# Redesigning a minibinder for thioredoxin

The target is thioredoxin: MHTCAMTSAPPLLVAGLCAQWCGTCREYLPMFERQGVAFDGKTRFEWVDIEDHDEVLGALDVENFPTLLIARGDEVLFYGVVTPHEQTLARLVQTALDGDLKPVNDPQLAGLPQRVRQAM

The starting binder is: SKFFKFLKKLAPRTGMSKKDYHRVAAVHQDINYTMGPVDESQFDEILSKYRKYLPSMSDETLEEIVRFHINN

Co-folded model of the target and the binder:
């Protein structure tokens, strides 16, 4: 499979930033994977182990695990904690797909979506 | 949060690696999630949970983290 971006818009990125040994991450992961299947075709769901991919964070510090990133291209649409409720994640992803999320203006998040795509 | 302000000050003072920083954050969160409010009677239990994922961290640094966690 080629990387994306042949002739169509790149898919919405939905990434969970986590450490695999973390209990809350392990509990969240099955719900995250189910949503990846539910949104297949329009999204790219990535579960990122930040110990395996330390380059992803750069200078960024993660305070909560999992931390969710949603991005379109290089534009960050969400960065933060989402409760482990499957429908809350689904609504957030759908809102992002609909174009109804205001972009996050935080210079510290610059380049983060690209680093996730490159690491995965 | 108050814990992360503490951790951001502790990490440079002790030379804490970025990996260990994130492990402290994750264990703190996991303890709050699984145990709820904690107190000094649980000091050894909490210290053991942190030590499991932070085997190289000094006893002094871990004890400082645990005391802060219990008191805040």
């Amino acid at each position: 499979m080629h990387t994306c971006a042949m002739t169509s818009a790149p898919p919405l990125l939905v990434a969970g930033l986590c450490a695999q040994w973390c209990g809350t991450c392990r509990e969240y992961l099955p719900m995250f994977e189910r949503q990846g299947v539910a949104f297949d075709g329009k999204t790219r769901f990535e579960w990122v182990d930040i110990e395996d991919h330390d380059e992803v964070l750069g200078a960024l510090d993660v305070e909560n695990f999992p931390t969710l990133l949603i991005a379109r291209g290089d534009e960050v649409l969400f960065y933060g904690v989402v409760t482990p409720h499957e429908q809350t994640l689904a609504r957030l992803v759908q809102t992002a797909l609909d174009g109804d999320l205001k972009p996050v203006n935080d210079p510290q998040l610059a380049g983060l979506p690209q680093r996730v795509r490159q690491a995965m | 949060s108050k814990f992360f302000k503490f951790l951001k000050k502790l990490a440079p003072r002790t030379g804490m690696s970025k990996k260990d920083y994130h492990r402290v954050a994750a264990v703190h969160q996991d303890i709050n999630y699984t145990m709820g409010p904690v107190d000094e009677s649980q000091f050894d239990e909490i210290l053991s949970k942190y030590r499991k994922y932070l085997p190289s961290m000094s006893d002094e640094t871990l004890e400082e983290i645990v005391r802060f966690h219990i008191n805040n």

All structures and binding outcomes here come from computational prediction, not measurement.

## Helix 3 and the early turns of helix 2

Problem: Trial 1 substitutes Y to N at position 53, in the binder's third helix. What happens?

Solution: Predicted binding is reduced, so the starting design remains the parent sequence, the best design so far. Binder Y53 rests against target W21, whereas the N53 variant cannot be placed reliably on the target. A small polar amide is probably a poor replacement for an aromatic ring beside tryptophan.

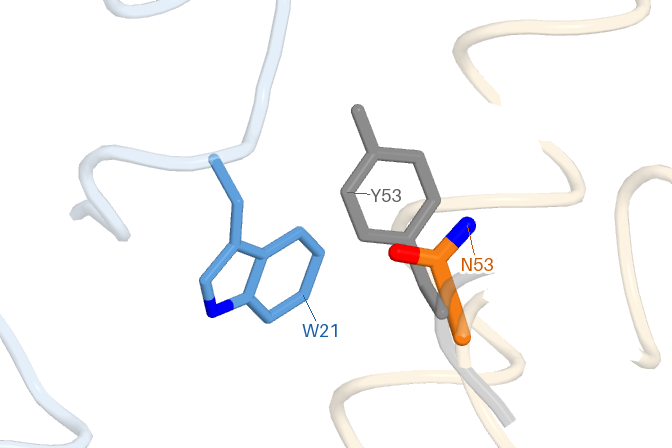
Y to N at position 53 near target W21, with the old side chain gray, the new one orange and target residues blue. Throughout, dashed lines are the polar contacts of just the one model drawn; the discussion ignores those that don't recur across predictions.

Problem: Trial 2 combines K to Q at position 18, K to L at position 19 and H to F at position 22, all in helix 2. How does it fare?

Solution: The combination is predicted to strengthen binding and becomes the parent sequence. Binder Q18 keeps the hydrogen bond to the backbone of target G58, and L19 lies against target I50 and D54 instead of E51. Binder F22 meets target I50, L57 and V62, giving up histidine's hydrogen bond to the V62 backbone. Better coverage of nonpolar surface may help, but this trial isolates no single substitution.

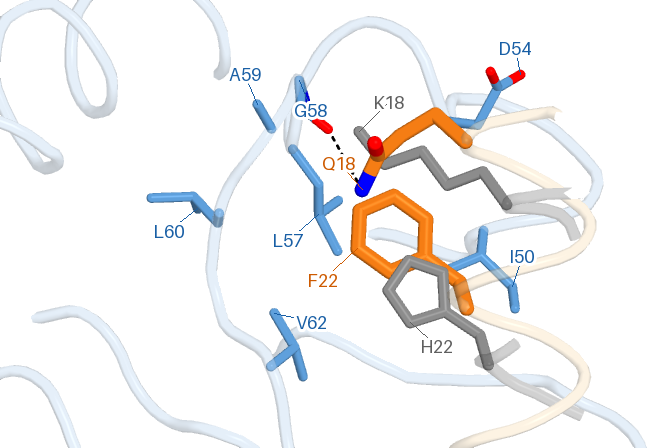
H to F at position 22 and K to Q at position 18, with target I50, L57, G58 and V62.

Problem: What follows from R to K at position 23, in helix 2, in trial 3?

Solution: The substitution is predicted to weaken binding and is dropped. Like arginine, binder K23 forms a salt bridge with target E51, and binder Q18 even gains contacts. The contacts do not explain the loss, though it suggests that positive charge alone is not enough here.

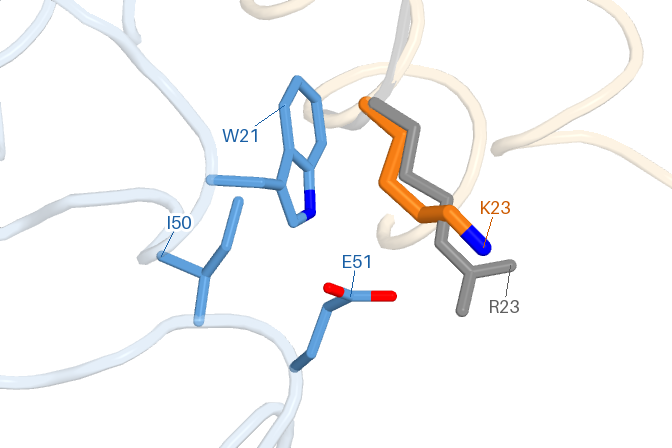
R to K at position 23, with target W21, I50 and E51.

## Along helix 2

Problem: Trial 4 makes H to R at position 28. How does it compare with the parent sequence?

Solution: Predicted binding is improved, and R28 is carried forward. Histidine has no lasting contact with the target, and arginine only grazes target N64. Elsewhere, binder Q18 and Y21 gain hydrogen bonds to the target backbone at L60 and V62, respectively, and binder F4 reaches V62. The benefit may therefore be indirect, arising from how the binder settles against this loop.

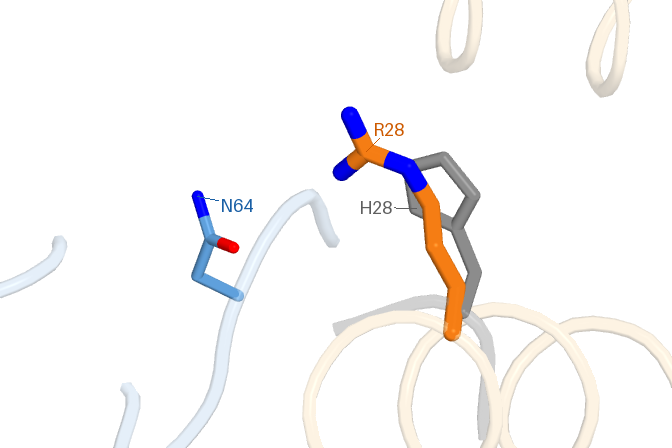
H to R at position 28, beside target N64.

Problem: In trial 5, the substitution is L to Y at position 19. What is its effect?

Solution: Predicted binding is sharply reduced, so leucine stays. Binder L19 nestles among target I50, D54 and L57, but with tyrosine no dependable complex emerges. The long, rigid ring may be too large for that space.

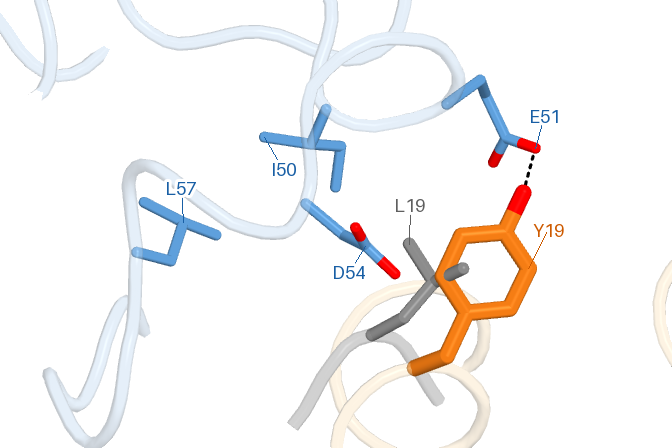
L to Y at position 19, with target I50, E51, D54 and L57.

Problem: Trial 6 makes F to H at position 22, returning to the starting residue. What results?

Solution: This is predicted to strengthen binding, and H22 enters the parent sequence. Histidine retains phenylalanine's contacts with target I50, L57, V62 and F65 while adding hydrogen bonds to the L60 and V62 backbone. A ring with polar nitrogens seems to suit a site that mixes greasy side chains with exposed backbone. Trial 2 may thus have succeeded despite its phenylalanine.

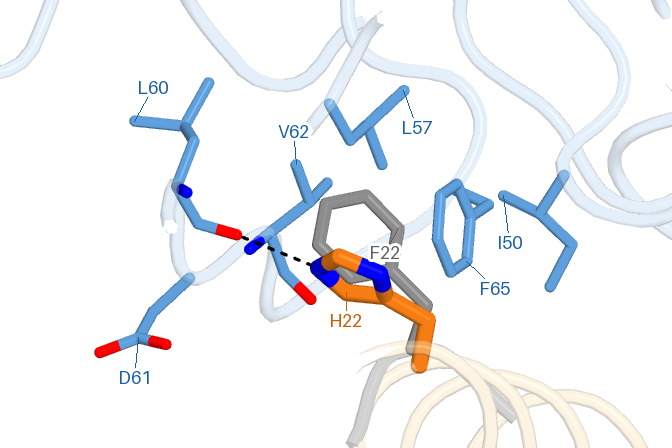
F to H at position 22, with target I50, L57, L60, V62 and F65.

Problem: What does Q to H at position 18 do in trial 7?

Solution: Predicted binding is essentially unchanged, and the parent sequence keeps Q18. Both residues touch target A59 and hydrogen bond to target D61 and the L60 backbone. Histidine also bonds to the target's G58 backbone, without evident benefit. In this setting, either polar side chain appears adequate.

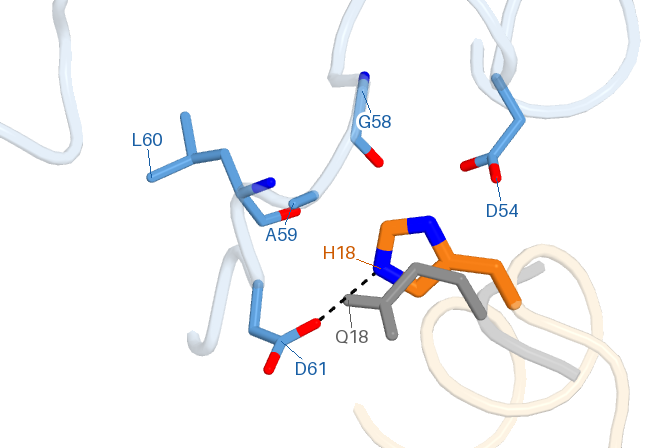
Q to H at position 18, with target G58, A59, L60 and D61.

## Helix 2 and its flanking helices

Problem: Trial 8 joins Q to Y at position 18 and Y to H at position 33, in helix 2, with Y to R at position 53, in helix 3. What is the outcome?

Solution: The set is predicted to weaken binding greatly and is discarded. In the parent sequence, Q18 bonds to the target loop around D61, Y33 covers target G23 and T24 and hydrogen bonds to target E27, and Y53 meets target W21. The variant's placement is uncertain. Losing Y53 plausibly contributes, as in trial 1, but the other substitutions may too.

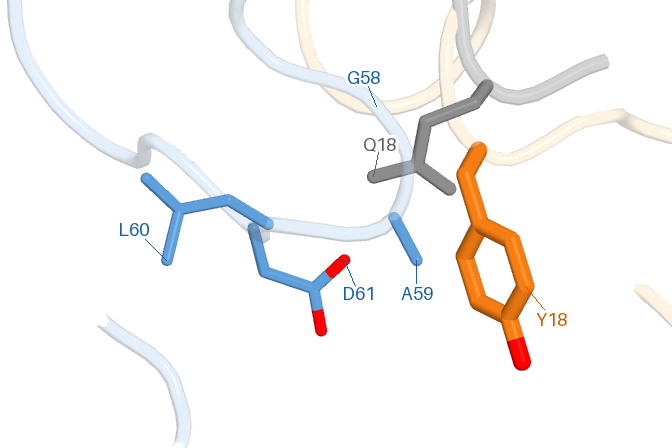
Q to Y at position 18, overlaid on the parent sequence's pose, with target G58, A59, L60 and D61.

Problem: Trial 9 pairs F to M at position 4, in helix 1, with V to I at position 27, in helix 2. How does the pair fare?

Solution: Predicted binding is improved, and both substitutions are kept. Binder M4 still lies against target E63, and I27 against target W21. Binder S1 and Y21 gain hydrogen bonds to target E63 and D61, respectively, while Q18 loses its bonds to target L60 and D61. Flexible methionine may fit the loop better, or the larger isoleucine may cover more of W21; their effects cannot be separated.

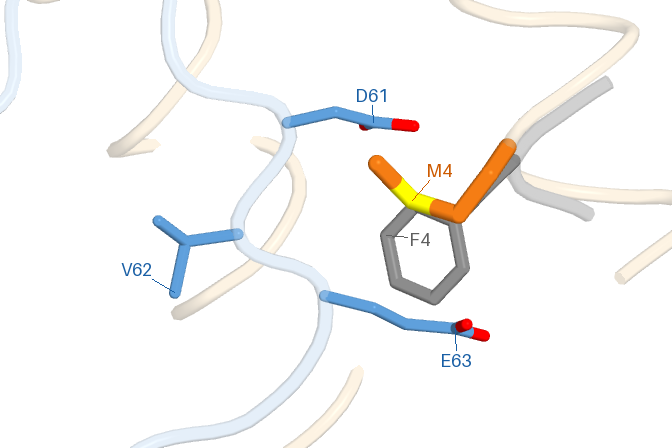
F to M at position 4, with target D61, V62 and E63.

Problem: Trial 10 introduces A to P at position 25, in helix 2. What happens?

Solution: Proline is predicted to strengthen binding and joins the parent sequence. Alanine only brushes target V62 and E63, whereas the proline ring sits against E63. Binder M4 also reaches target D61 and Q18 gains hydrogen bonds to target D54, although H22 loses its bond to the target's L60 backbone. Proline usually strains a helix, so the closer fit presumably outweighs that cost here.

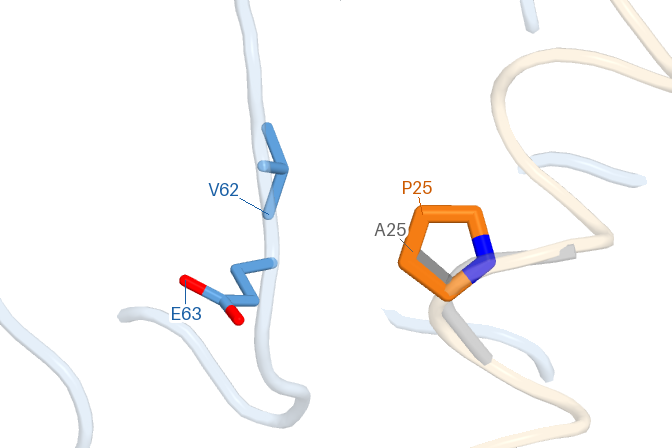
A to P at position 25, with target V62 and E63.

Problem: Trial 11 makes S to E at position 1, at the chain's start, K to R at position 8, in helix 1, and R to G at position 23, in helix 2. What is their joint effect?

Solution: Predicted binding is greatly reduced, and none is retained. In the parent sequence, S1 hydrogen bonds to target E63, K8 pairs with target D61, and R23 pairs with target E51 while leaning on W21. The variant has no trustworthy bound arrangement. Glycine removes a side chain and can loosen a helix, and glutamate may repel target E63, but neither cause is isolated.

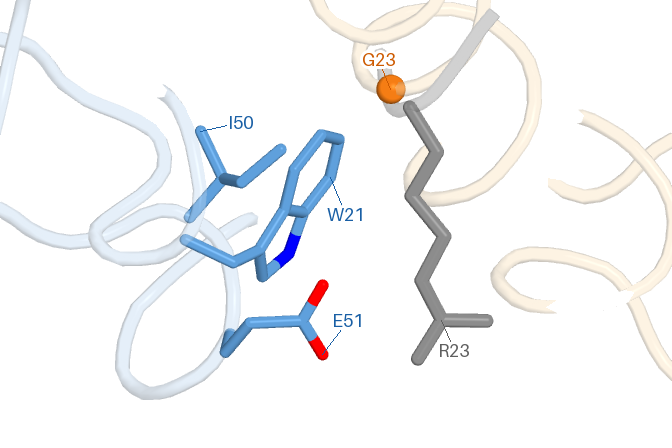
R to G at position 23, overlaid on the parent sequence's pose, with target W21, I50 and E51.

## Around target W21 and G58

Problem: How does I to F at position 27, in helix 2, perform in trial 12?

Solution: It is predicted to weaken binding severely, so I27 remains. Isoleucine lies against target W21, while the phenylalanine variant finds no convincing position. Since valine and isoleucine both fit here, the space probably accepts a compact branched group but not a bulky ring.

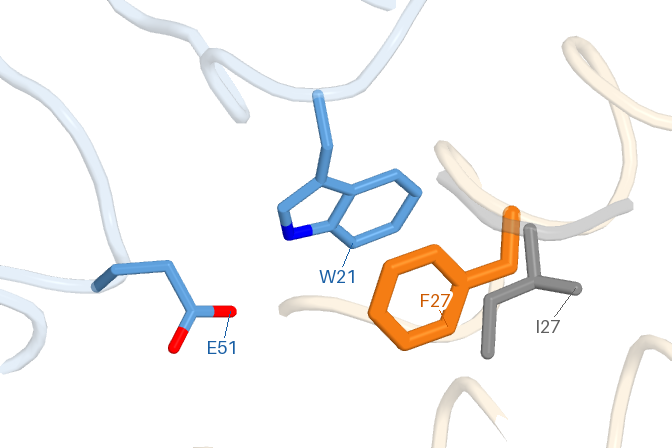
I to F at position 27, overlaid on the parent sequence's pose, with target W21 and E51.

Problem: Trial 13 applies Q to H at position 18 to the current parent sequence. What results?

Solution: Predicted binding is reduced, and glutamine stays. Binder Q18 now hydrogen bonds to the side chain and backbone of target D54; histidine loses these bonds and keeps only the contact with target G58. In trial 7, histidine reproduces glutamine's bonds, which likely explains why the same substitution is neutral there.

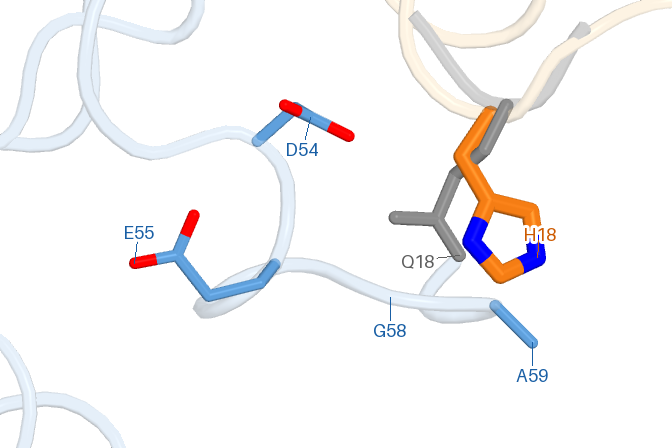
Q to H at position 18, with target D54, E55, G58 and A59.

Problem: Trial 14 applies Y to N at position 53, in helix 3, to the current parent sequence. How does it compare?

Solution: Predicted binding falls steeply, and Y53 is retained. As in trial 1, removing the ring that meets target W21 leaves the complex poorly defined. The gains elsewhere apparently cannot compensate for it.

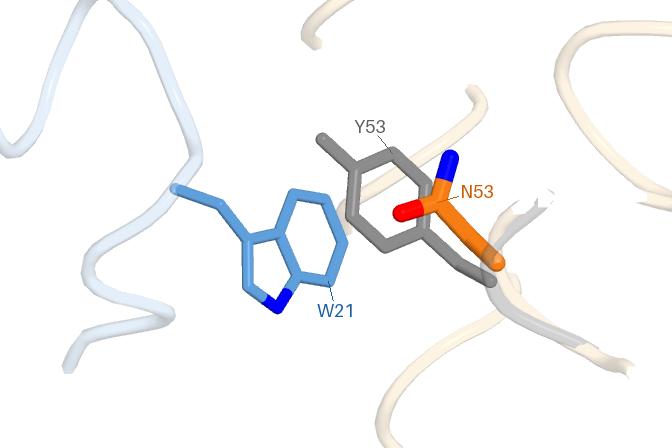
Y to N at position 53, overlaid on the parent sequence's pose, with target W21.

## The target surface from I50 to F65

Problem: Trial 15 combines H to V at position 22, I to V at position 27 and R to F at position 28, all in helix 2. What follows?

Solution: Together they are predicted to weaken binding markedly, and the parent sequence stands. There, H22 contacts target I50 and L57 and bonds to the G58 backbone, I27 meets target W21, and R28 now forms a salt bridge with target E63. The variant cannot be positioned with confidence. Valine lacks histidine's polar ring and phenylalanine lacks arginine's charge, so either could contribute, as could the smaller residue at 27.

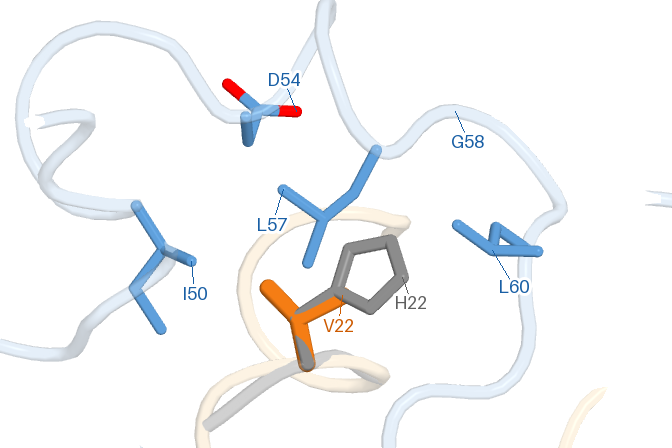
H to V at position 22, overlaid on the parent sequence's pose, with target I50, L57 and G58.

Problem: Trial 16 makes M to H at position 4, in helix 1, with L to Y at position 19 and Q to L at position 29, in helix 2. What is the outcome?

Solution: Predicted binding is much reduced, and the set is rejected. In the parent sequence, M4 touches target D61 and E63, L19 touches target I50, E51 and D54, and Q29 hydrogen bonds to target T24 and the F65 backbone. No reliable complex is obtained for the variant. Leucine cannot make glutamine's side-chain bonds, but Y19 alone is very damaging in trial 5 and could account for the loss.

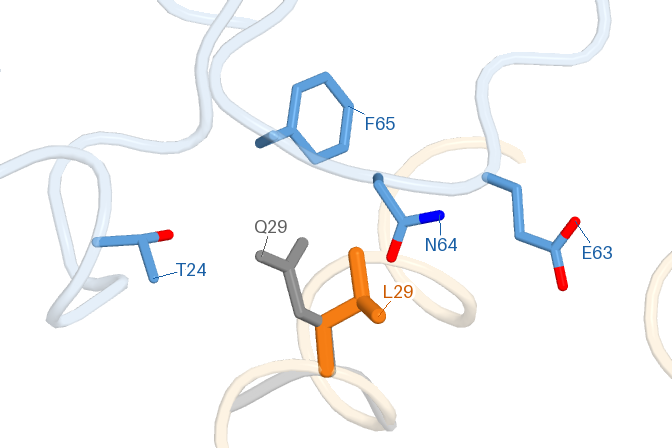
Q to L at position 29, overlaid on the parent sequence's pose, with target T24, N64 and F65.

## The whole interface

The best design is the one from trial 10: SKFMKFLKKLAPRTGMSQLDYHRVPAIRQDINYTMGPVDESQFDEILSKYRKYLPSMSDETLEEIVRFHINN

Its predicted binding is greatly improved over the start, and its interface is modelled with confidence. It differs from the starting binder by carrying M4, Q18, L19, P25, I27 and R28.

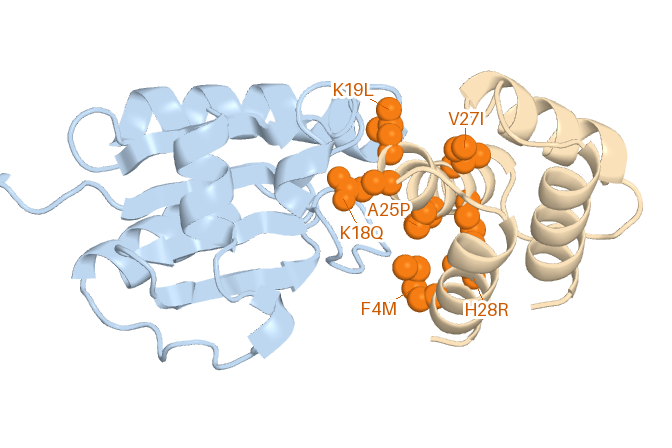
The final complex, with the target pale blue, the binder pale orange and side chains that differ from the start as orange spheres.

The predictions favor an interface built mainly on helix 2. Around target W21, they favor aromatic Y53 from helix 3, a compact branched residue at binder position 27, and arginine at 23, which also pairs with target E51. Near target I50 and D54, they favor medium-sized, nonpolar L19, the polar ring of H22 and hydrogen-bonding Q18.

At the target's acidic D61 and E63, the favored binder offers positive K8 and R28, hydrogen bonds from S1 and Y21, and packing from M4 and P25. Binder Q29, D30 and Y33 add hydrogen bonds around target G23, T24 and E27, although no trial tests them individually.

The predictions argue against bulky rings at binder positions 19 and 27, asparagine at 53, lysine at 23, phenylalanine at 22 and, in the final setting, histidine at 18.